# Mutating a minibinder against a Flavobacterium lipocalin-like protein

A phenylalanine set in a glycine-rich loop is the most distinctive residue of the site explored here. It belongs to the target, a lipocalin-like domain-containing protein from Flavobacterium, and the binder is a helical minibinder of 76 residues.

Target sequence: MKKTALLFSLFLLLSSCSTTNKIGSAENALNGKWNWVSSSGGFIGKTITPASENKKTILEISNSTIKKYENGNLIFESKYAIKEEPSIYGNERKMILFENDMPKQSFEVKDNKLYLSEECNDCYQSEYVRLK

Starting binder: SLRRYLRYIRRRYRGHPDWRIFRNFIEAGESYLRAESRLGRDWYEERMRRMYEEAPDRPDLRRAFRRALRLLEELR

This is the structural model for those sequences.
Amino acid sequence: MKKTALLFSLFLLLSSCSTTNKIGSAENALNGKWNWVSSSGGFIGKTITPASENKKTILEISNSTIKKYENGNLIFESKYAIKEEPSIYGNERKMILFENDMPKQSFEVKDNKLYLSEECNDCYQSEYVRLK
Amino acid sequence: SLRRYLRYIRRRYRGHPDWRIFRNFIEAGESYLRAESRLGRDWYEERMRRMYEEAPDRPDLRRAFRRALRLLEELR
């Protein structure tokens, strides 16, 4: 009884600490500059690229702030927070929650790639590659 | 008004073969109306315009979406 309760409490503590460390690690992984590679989605599963849209997009992420540049012009800047939440794509995912009313996006950083997903049906998922 | 028109097409097209497309568009329009910032409103407007661009070439669908977007422009 006591041993089982102690192990259960330790498991809960480890899960909580692991989640907090994961968010901090995820924020560190997001930091940097990112070049837009492609986005896919919509009703027809359309893929768009810098070439198809004649548009170059850069994300600069630092100090809990995301800046988005299109063709060298700053078009968006917001502070953000990361939180794990249930995703429309299943299970919990790390979410970028913008300080403003911008809709949240789930994300994953793997190797030198950032994947961003809009959390709505028939919306877009985007791939970025790290600069430097 | 845009709110009244979105309510109308929700009731009119609920059984339509393209209901999923209507529903997603209506939800974007309702989100536009609920948005509390220019940035949020601009995001949902762009979503609705892209849905219109990608919509199947069906007269009733495209006419409904175009009318909603005209009403949205009157709010800007």

All structures and changes in binding described here are computed, not measured. Each design is made from, and compared with, the best binder so far, called the reference. Mutations are always in the binder.

## Design 1: p.Glu54Leu

With p.Glu54Leu, affinity for the target is predicted to decrease. The mutation replaces an acidic side chain on the binder's third helix with a hydrophobic one. Neither binder can be placed reliably on the target, so contacts cannot explain the drop. The starting sequence remains the reference.

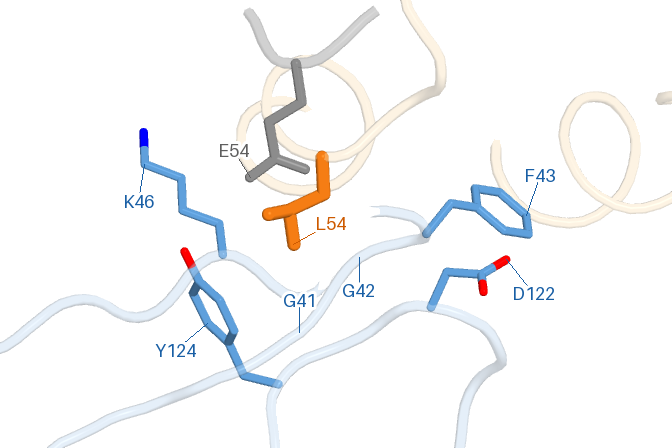
The site of p.Glu54Leu, with the old side chain in gray, the new one in orange and target residues, including Phe43 and Tyr124, in blue. In every panel, a dashed line is a polar contact in that particular model; the text counts only contacts that most of the models share.

## Design 2: p.Arg50Glu

Introduced into this binder, p.Arg50Glu is predicted to be about neutral for binding. It reverses a charge on the third helix, and the binder's placement is uncertain both before and after. A tie under these conditions says little about what the position needs, and Arg50 stays.

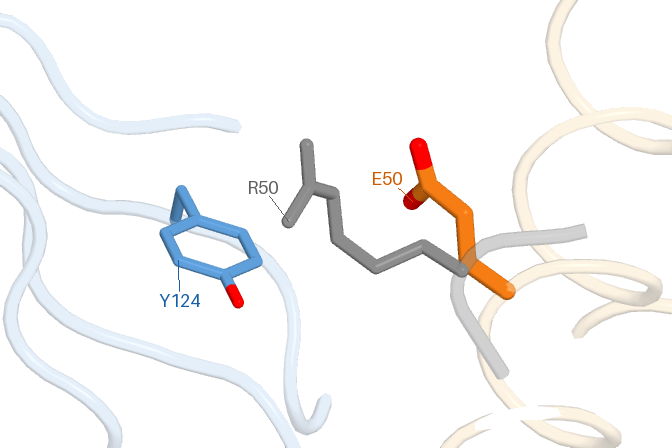
Binder mutation p.Arg50Glu, shown with target Tyr124.

## Design 3: p.Glu36Thr

Owing to p.Glu36Thr, the modelled complex strengthens greatly. The binder now has a credible position on the target, with Thr36, in a loop, hydrogen bonding to target Asp101 through both backbone and side chain.

Glutamate would probably be repelled by that aspartate, whereas threonine is short and uncharged and offers it a hydroxyl. This design becomes the reference.

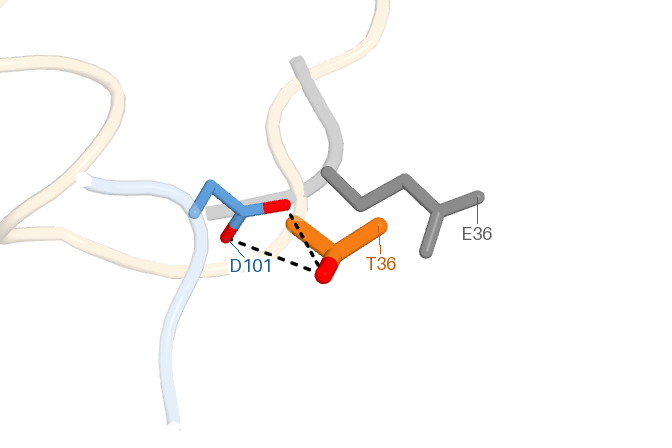
Binder mutation p.Glu36Thr, shown with target Asp101.

## Design 4: p.Ala35Leu

For p.Ala35Leu, the direction of predicted binding is steeply downward. Binder Ala35 rests against target Asp101, while the larger leucine only grazes it. Binder Ser37 picks up some packing there, but it loses its backbone hydrogen bond to the aspartate, and the bonds from Thr36 vanish too.

The extra bulk seems to push the loop out of register, showing how a mutation can do harm through its neighbours. The reference is unchanged.

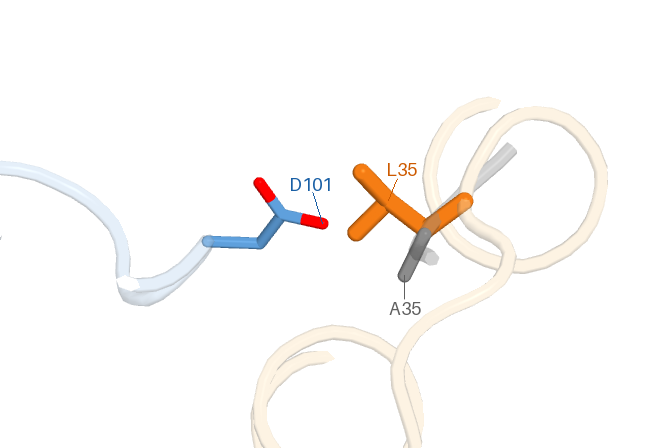
The loop mutation p.Ala35Leu, with target Asp101.

## Design 5: p.Gly40Tyr

With p.Gly40Tyr, affinity is expected to fall sharply. Gly40, on the binder's third helix, lightly touches target Asp101 and Met102, and with tyrosine there is no longer a dependable bound arrangement. A glycine with little contact can look like a gap to fill, but here it may be what lets the helix approach closely. Gly40 is retained.

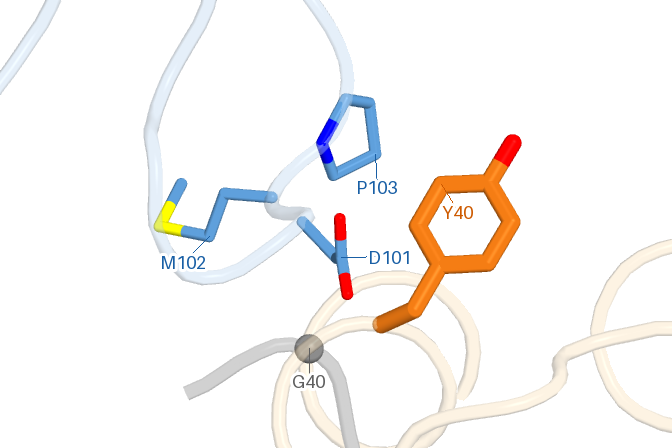
Binder mutation p.Gly40Tyr, with target Asp101, Met102 and Pro103.

## Design 6: p.Leu39Gly

In this binder, p.Leu39Gly is a predicted setback for binding. Leu39, on the third helix, nestles against target Phe76, Asn100 and Met102, whereas glycine keeps only faint contact with the last two. A new hydrogen bond from binder Tyr44 to the backbone of target Asp101 apparently does not repay the lost packing. The reference keeps its leucine.

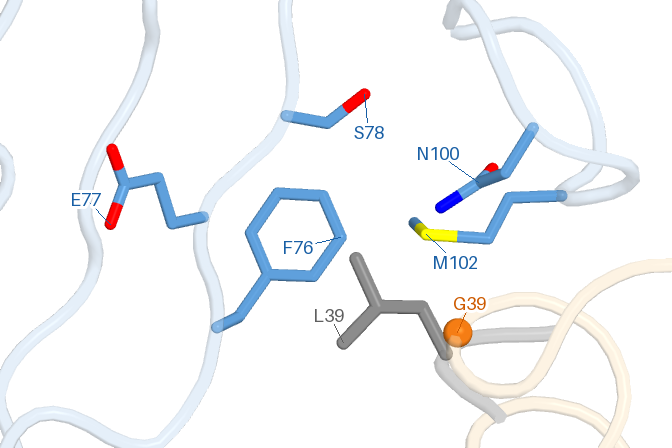
Binder mutation p.Leu39Gly, with target residues including Phe76, Asn100 and Met102.

## Design 7: p.Arg47Gln and p.Glu54Lys

With p.Arg47Gln and p.Glu54Lys together, the computed complex weakens severely. In the reference, binder Arg47 hydrogen bonds to the backbone of target Asn121 and lies against target Cys123. Further along the third helix, Glu54 hydrogen bonds to the target's Phe43 backbone and to its Tyr124.

The double mutant has no trustworthy placement. Shortening one side chain or reversing the charge of the other could each be responsible, and this design cannot separate them. Neither is kept.

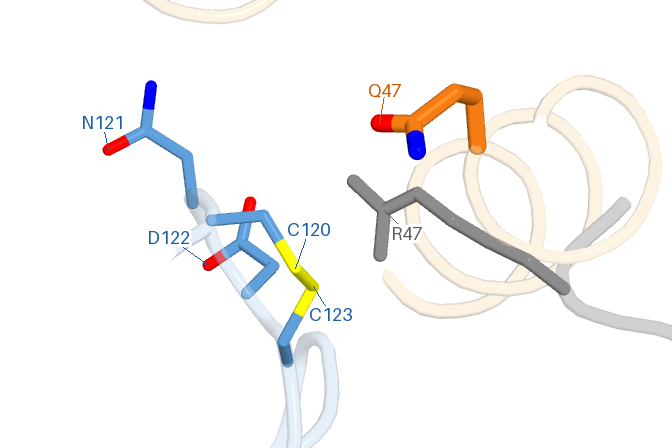
The p.Arg47Gln site, with the variant laid onto the earlier design's pose, alongside target Cys120, Asn121, Asp122 and Cys123.

## Design 8: p.Glu54Phe

For p.Glu54Phe, predicted binding heads sharply downward. The binder gives up the glutamate that bonds to target Phe43 and Tyr124, and it no longer docks convincingly.

An aromatic ring might seem a natural match for two aromatic neighbours, but it cannot replace a carboxylate as a hydrogen bond acceptor. The same reasoning would fit the earlier result with leucine. Glu54 stays.

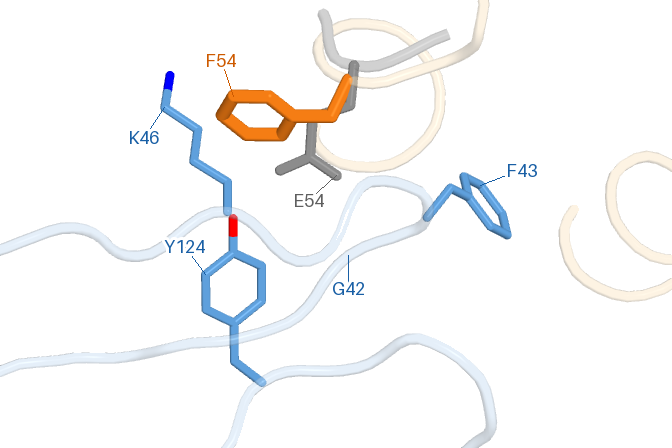
Binder mutation p.Glu54Phe, with target Gly42, Phe43, Lys46 and Tyr124.

## Design 9: p.Tyr44Lys

Given p.Tyr44Lys, affinity is predicted to decrease greatly. Tyr44, on the binder's third helix, sits against target Pro103, which lysine hardly reaches. Aromatic faces pair well with proline rings, and a flexible, charged chain is probably a poor substitute for that flat surface. The mutation is dropped.

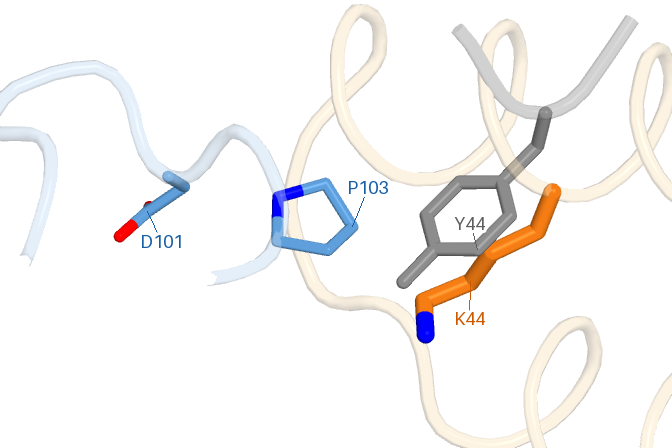
Binder mutation p.Tyr44Lys, with target Asp101 and Pro103.

## Design 10: p.Arg20Ser and p.Leu39Gln

Introduced together, p.Arg20Ser and p.Leu39Gln are a major setback for modelled binding. On the binder's second helix, Arg20 forms a salt bridge with target Asp122, while serine finds no lasting partner. Binder Gln39 still meets target Phe76, but it exchanges leucine's other packing for hydrogen bonds to the target's Asn100 and Glu77 backbone.

The cost could come from the missing salt bridge, the more polar residue at position 39, or both. The reference stands.

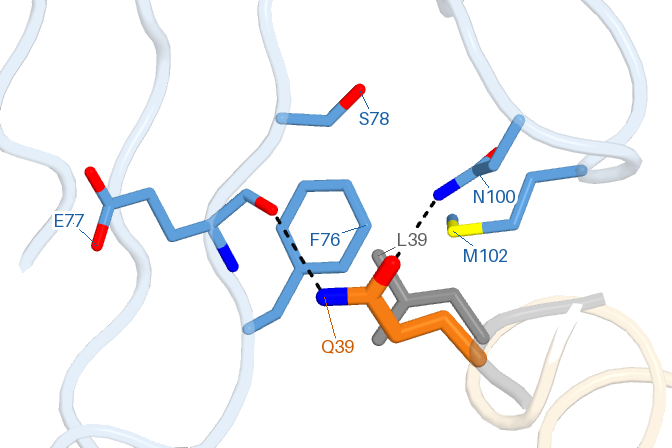
The p.Leu39Gln site in the double mutant, with target residues including Phe76, Glu77 and Asn100.

## Design 11: p.Arg47Tyr

Owing to p.Arg47Tyr, the predicted complex becomes much weaker. Arginine reaches the backbone of target Asn121 while leaning on target Cys123, but the tyrosine variant has no well-defined position. Like glutamine, tyrosine can donate a hydrogen bond, so arginine's reach and positive charge may be what matters beside this acidic loop. Arg47 is retained.

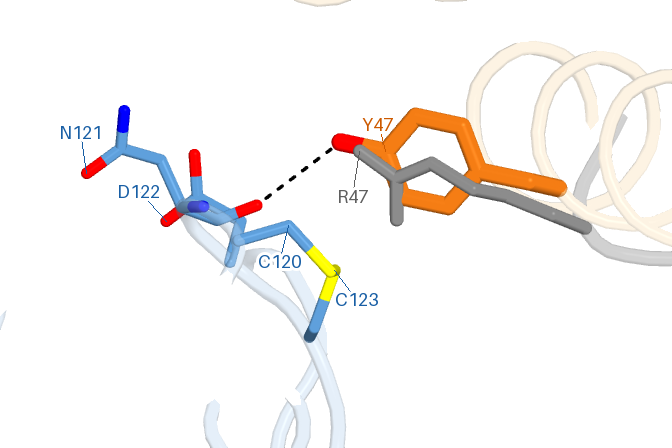
Binder mutation p.Arg47Tyr, with the target loop from Cys120 to Cys123.

## Design 12: p.Arg58Phe

For p.Arg58Phe, the direction of predicted binding is steeply upward. Arg58, in the loop after the binder's third helix, has no consistent contact with the target, whereas phenylalanine settles against target Phe43. Binder Leu61 now meets the same ring, and binder Glu54 gains packing against target Gly42 and Ile44.

Replacing an idle charge with an aromatic ring appears to build a small hydrophobic cluster around the target loop. This design, carrying Thr36 and Phe58, becomes the reference.

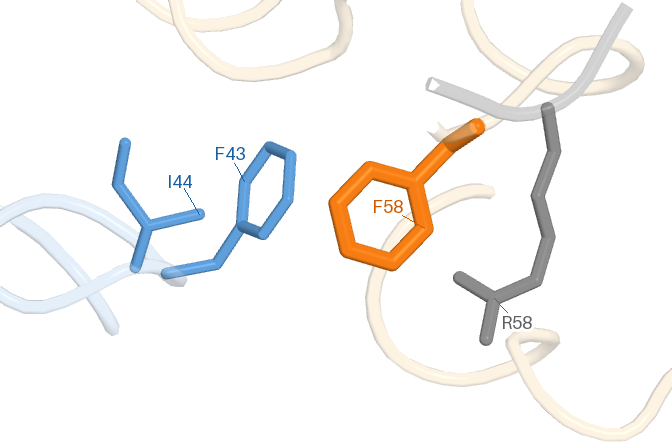
The p.Arg58Phe site, with the old binder laid onto the new pose, alongside target Phe43 and Ile44.

## Design 13: p.Asn24Tyr

With p.Asn24Tyr, affinity is expected to decrease. On the binder's second helix, Asn24 hydrogen bonds to target Asp122, and tyrosine trades that bond for packing against target Asn121 and Asp122.

Elsewhere, binder Phe58 and Leu61 lose their hold on target Phe43, as does binder Glu54 on target Gly42. Accommodating the ring may shift the binder away from that loop. The reference does not change.

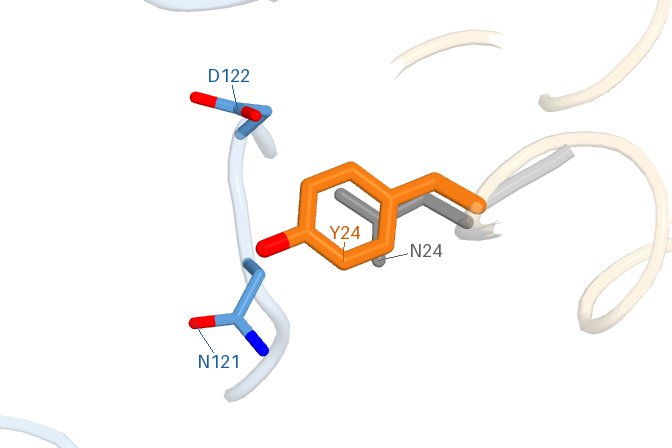
Binder mutation p.Asn24Tyr, with target Asn121 and Asp122.

## Design 14: p.Asn24Tyr and p.Ala35Ser

Introduced as a pair, p.Asn24Tyr and p.Ala35Ser are a predicted improvement for binding. Binder Tyr24 again lies against target Asn121 and Asp122, and binder Ser35 hydrogen bonds to target Asp101, which alanine only brushes in the reference. Binder Phe58 adds contact with target Ile44. Less favorably, binder Leu39 loses its packing against target Met102, and binder Glu53 comes near the target's own Glu53, a like charge.

Only the serine distinguishes this design from the previous one, so it accounts for the turnaround, plausibly by securing the loop. Whether tyrosine helps once serine is present is untested. Both mutations enter the new reference.

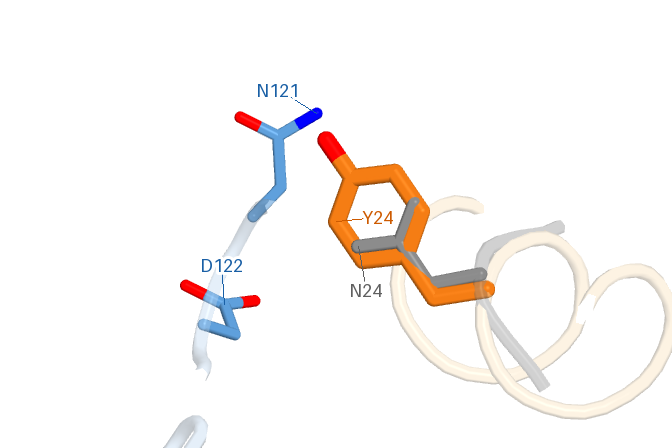
The p.Asn24Tyr site in the double mutant, with target Asn121 and Asp122.

## Design 15: p.Arg20Glu

As a result of p.Arg20Glu, the modelled complex weakens. The salt bridge to target Asp122 disappears, and glutamate, probably repelled, makes no stable contact. Binder Phe58 also slips from target Ile44, and binder Leu61 from target Phe43. The two Glu53 residues move apart, but that relief is apparently too small to compensate. Arg20 stays.

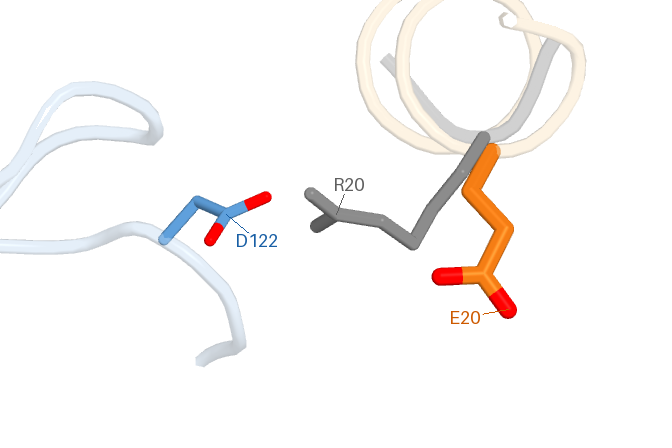
Binder mutation p.Arg20Glu, with target Asp122.

## Design 16: p.Leu39Gln

For p.Leu39Gln alone, computed binding moves far downward. Glutamine keeps leucine's contacts with target Phe76 and Asn100, adds target Met102 and hydrogen bonds to the backbone of target Glu77. Binder Tyr24 also reaches target Phe43, and the Glu53 pair separates. However, binder Ser37 loses its backbone bond to target Asp101, and binder Glu54 its packing against target Phe43.

The contacts do not readily explain so large a drop. One possibility is that stripping water from a polar amide costs more than its new bond returns. Leu39 is kept.

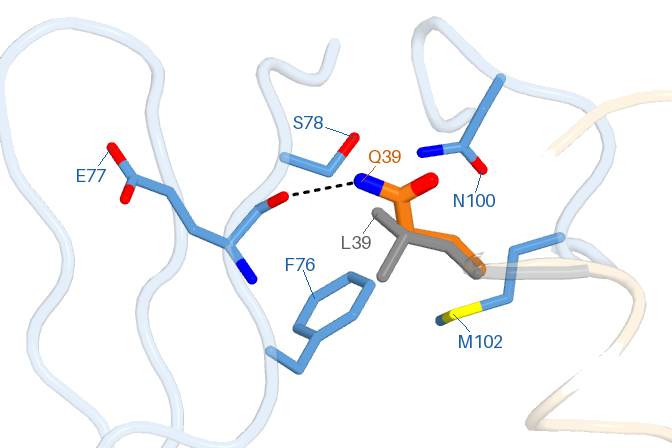
Binder mutation p.Leu39Gln, with target residues including Phe76, Glu77, Asn100 and Met102.

## Design 17: p.Ser35Asp

With p.Ser35Asp, affinity is predicted to fall a long way. The hydroxyl that bonds to target Asp101 gives way to a carboxylate, and the binder can no longer be positioned with confidence. Repulsion between the two aspartates is the likely cause, echoing the case of glutamate at binder position 36. The reference keeps Ser35.

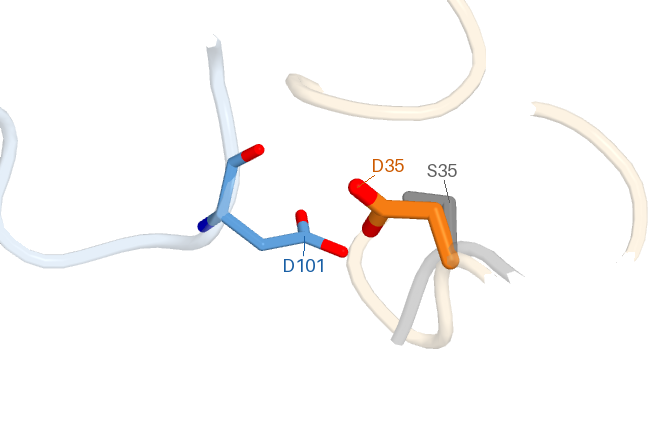
The p.Ser35Asp site, with the variant laid onto the earlier design's pose, alongside target Asp101.

## The final binder

The best overall is design 14, which carries p.Asn24Tyr, p.Ala35Ser, p.Glu36Thr and p.Arg58Phe. It is predicted to bind far better than the starting sequence, and its interface is modelled with confidence.

Final binder: SLRRYLRYIRRRYRGHPDWRIFRYFIEAGESYLRSTSRLGRDWYEERMRRMYEEAPDFPDLRRAFRRALRLLEELR

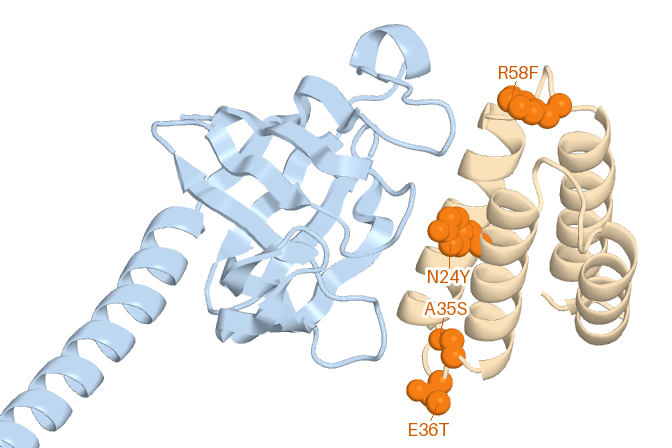
The whole final complex, with the target in pale blue, the binder in pale orange and the side chains that differ from the start as orange spheres.

## What this target wants from a binder

The predictions favor small hydroxyl-bearing residues around target Asp101, supplied by binder Ser35, Thr36 and Ser37. At target Phe43 they favor hydrophobic cover, from an aromatic ring at binder position 58 flanked by Ile21 and Leu61. Binder Glu54 adds a hydrogen bond acceptor for the target's Phe43 backbone and Tyr124.

The target's acidic stretch from Glu118 to Cys123 is best matched in these models by arginines. Binder Arg20 pairs with target Asp122, and binder Arg47 reaches the backbone of target Asn121. Binder Arg50 pairs with target Glu118, although the value of that bridge is untested. Binder Tyr24 also contacts this stretch, but it comes out ahead only alongside Ser35.

The remaining predicted packing calls for nonpolar surfaces, with binder Leu39 against target Phe76 and binder Tyr44 against target Pro103. Binder Trp43, never varied, spans target Met102, Pro103, Glu118 and Cys120.

On the binder, the predictions argue against acids at positions 20, 35 and 36, bulk at 35 and 40, glycine or glutamine at 39, lysine at 44, tyrosine at 47 and hydrophobic replacements at 54. They tend to favor a new contact when it leaves the hydrogen bonds to target Asp101 and the packing around target Phe43 intact.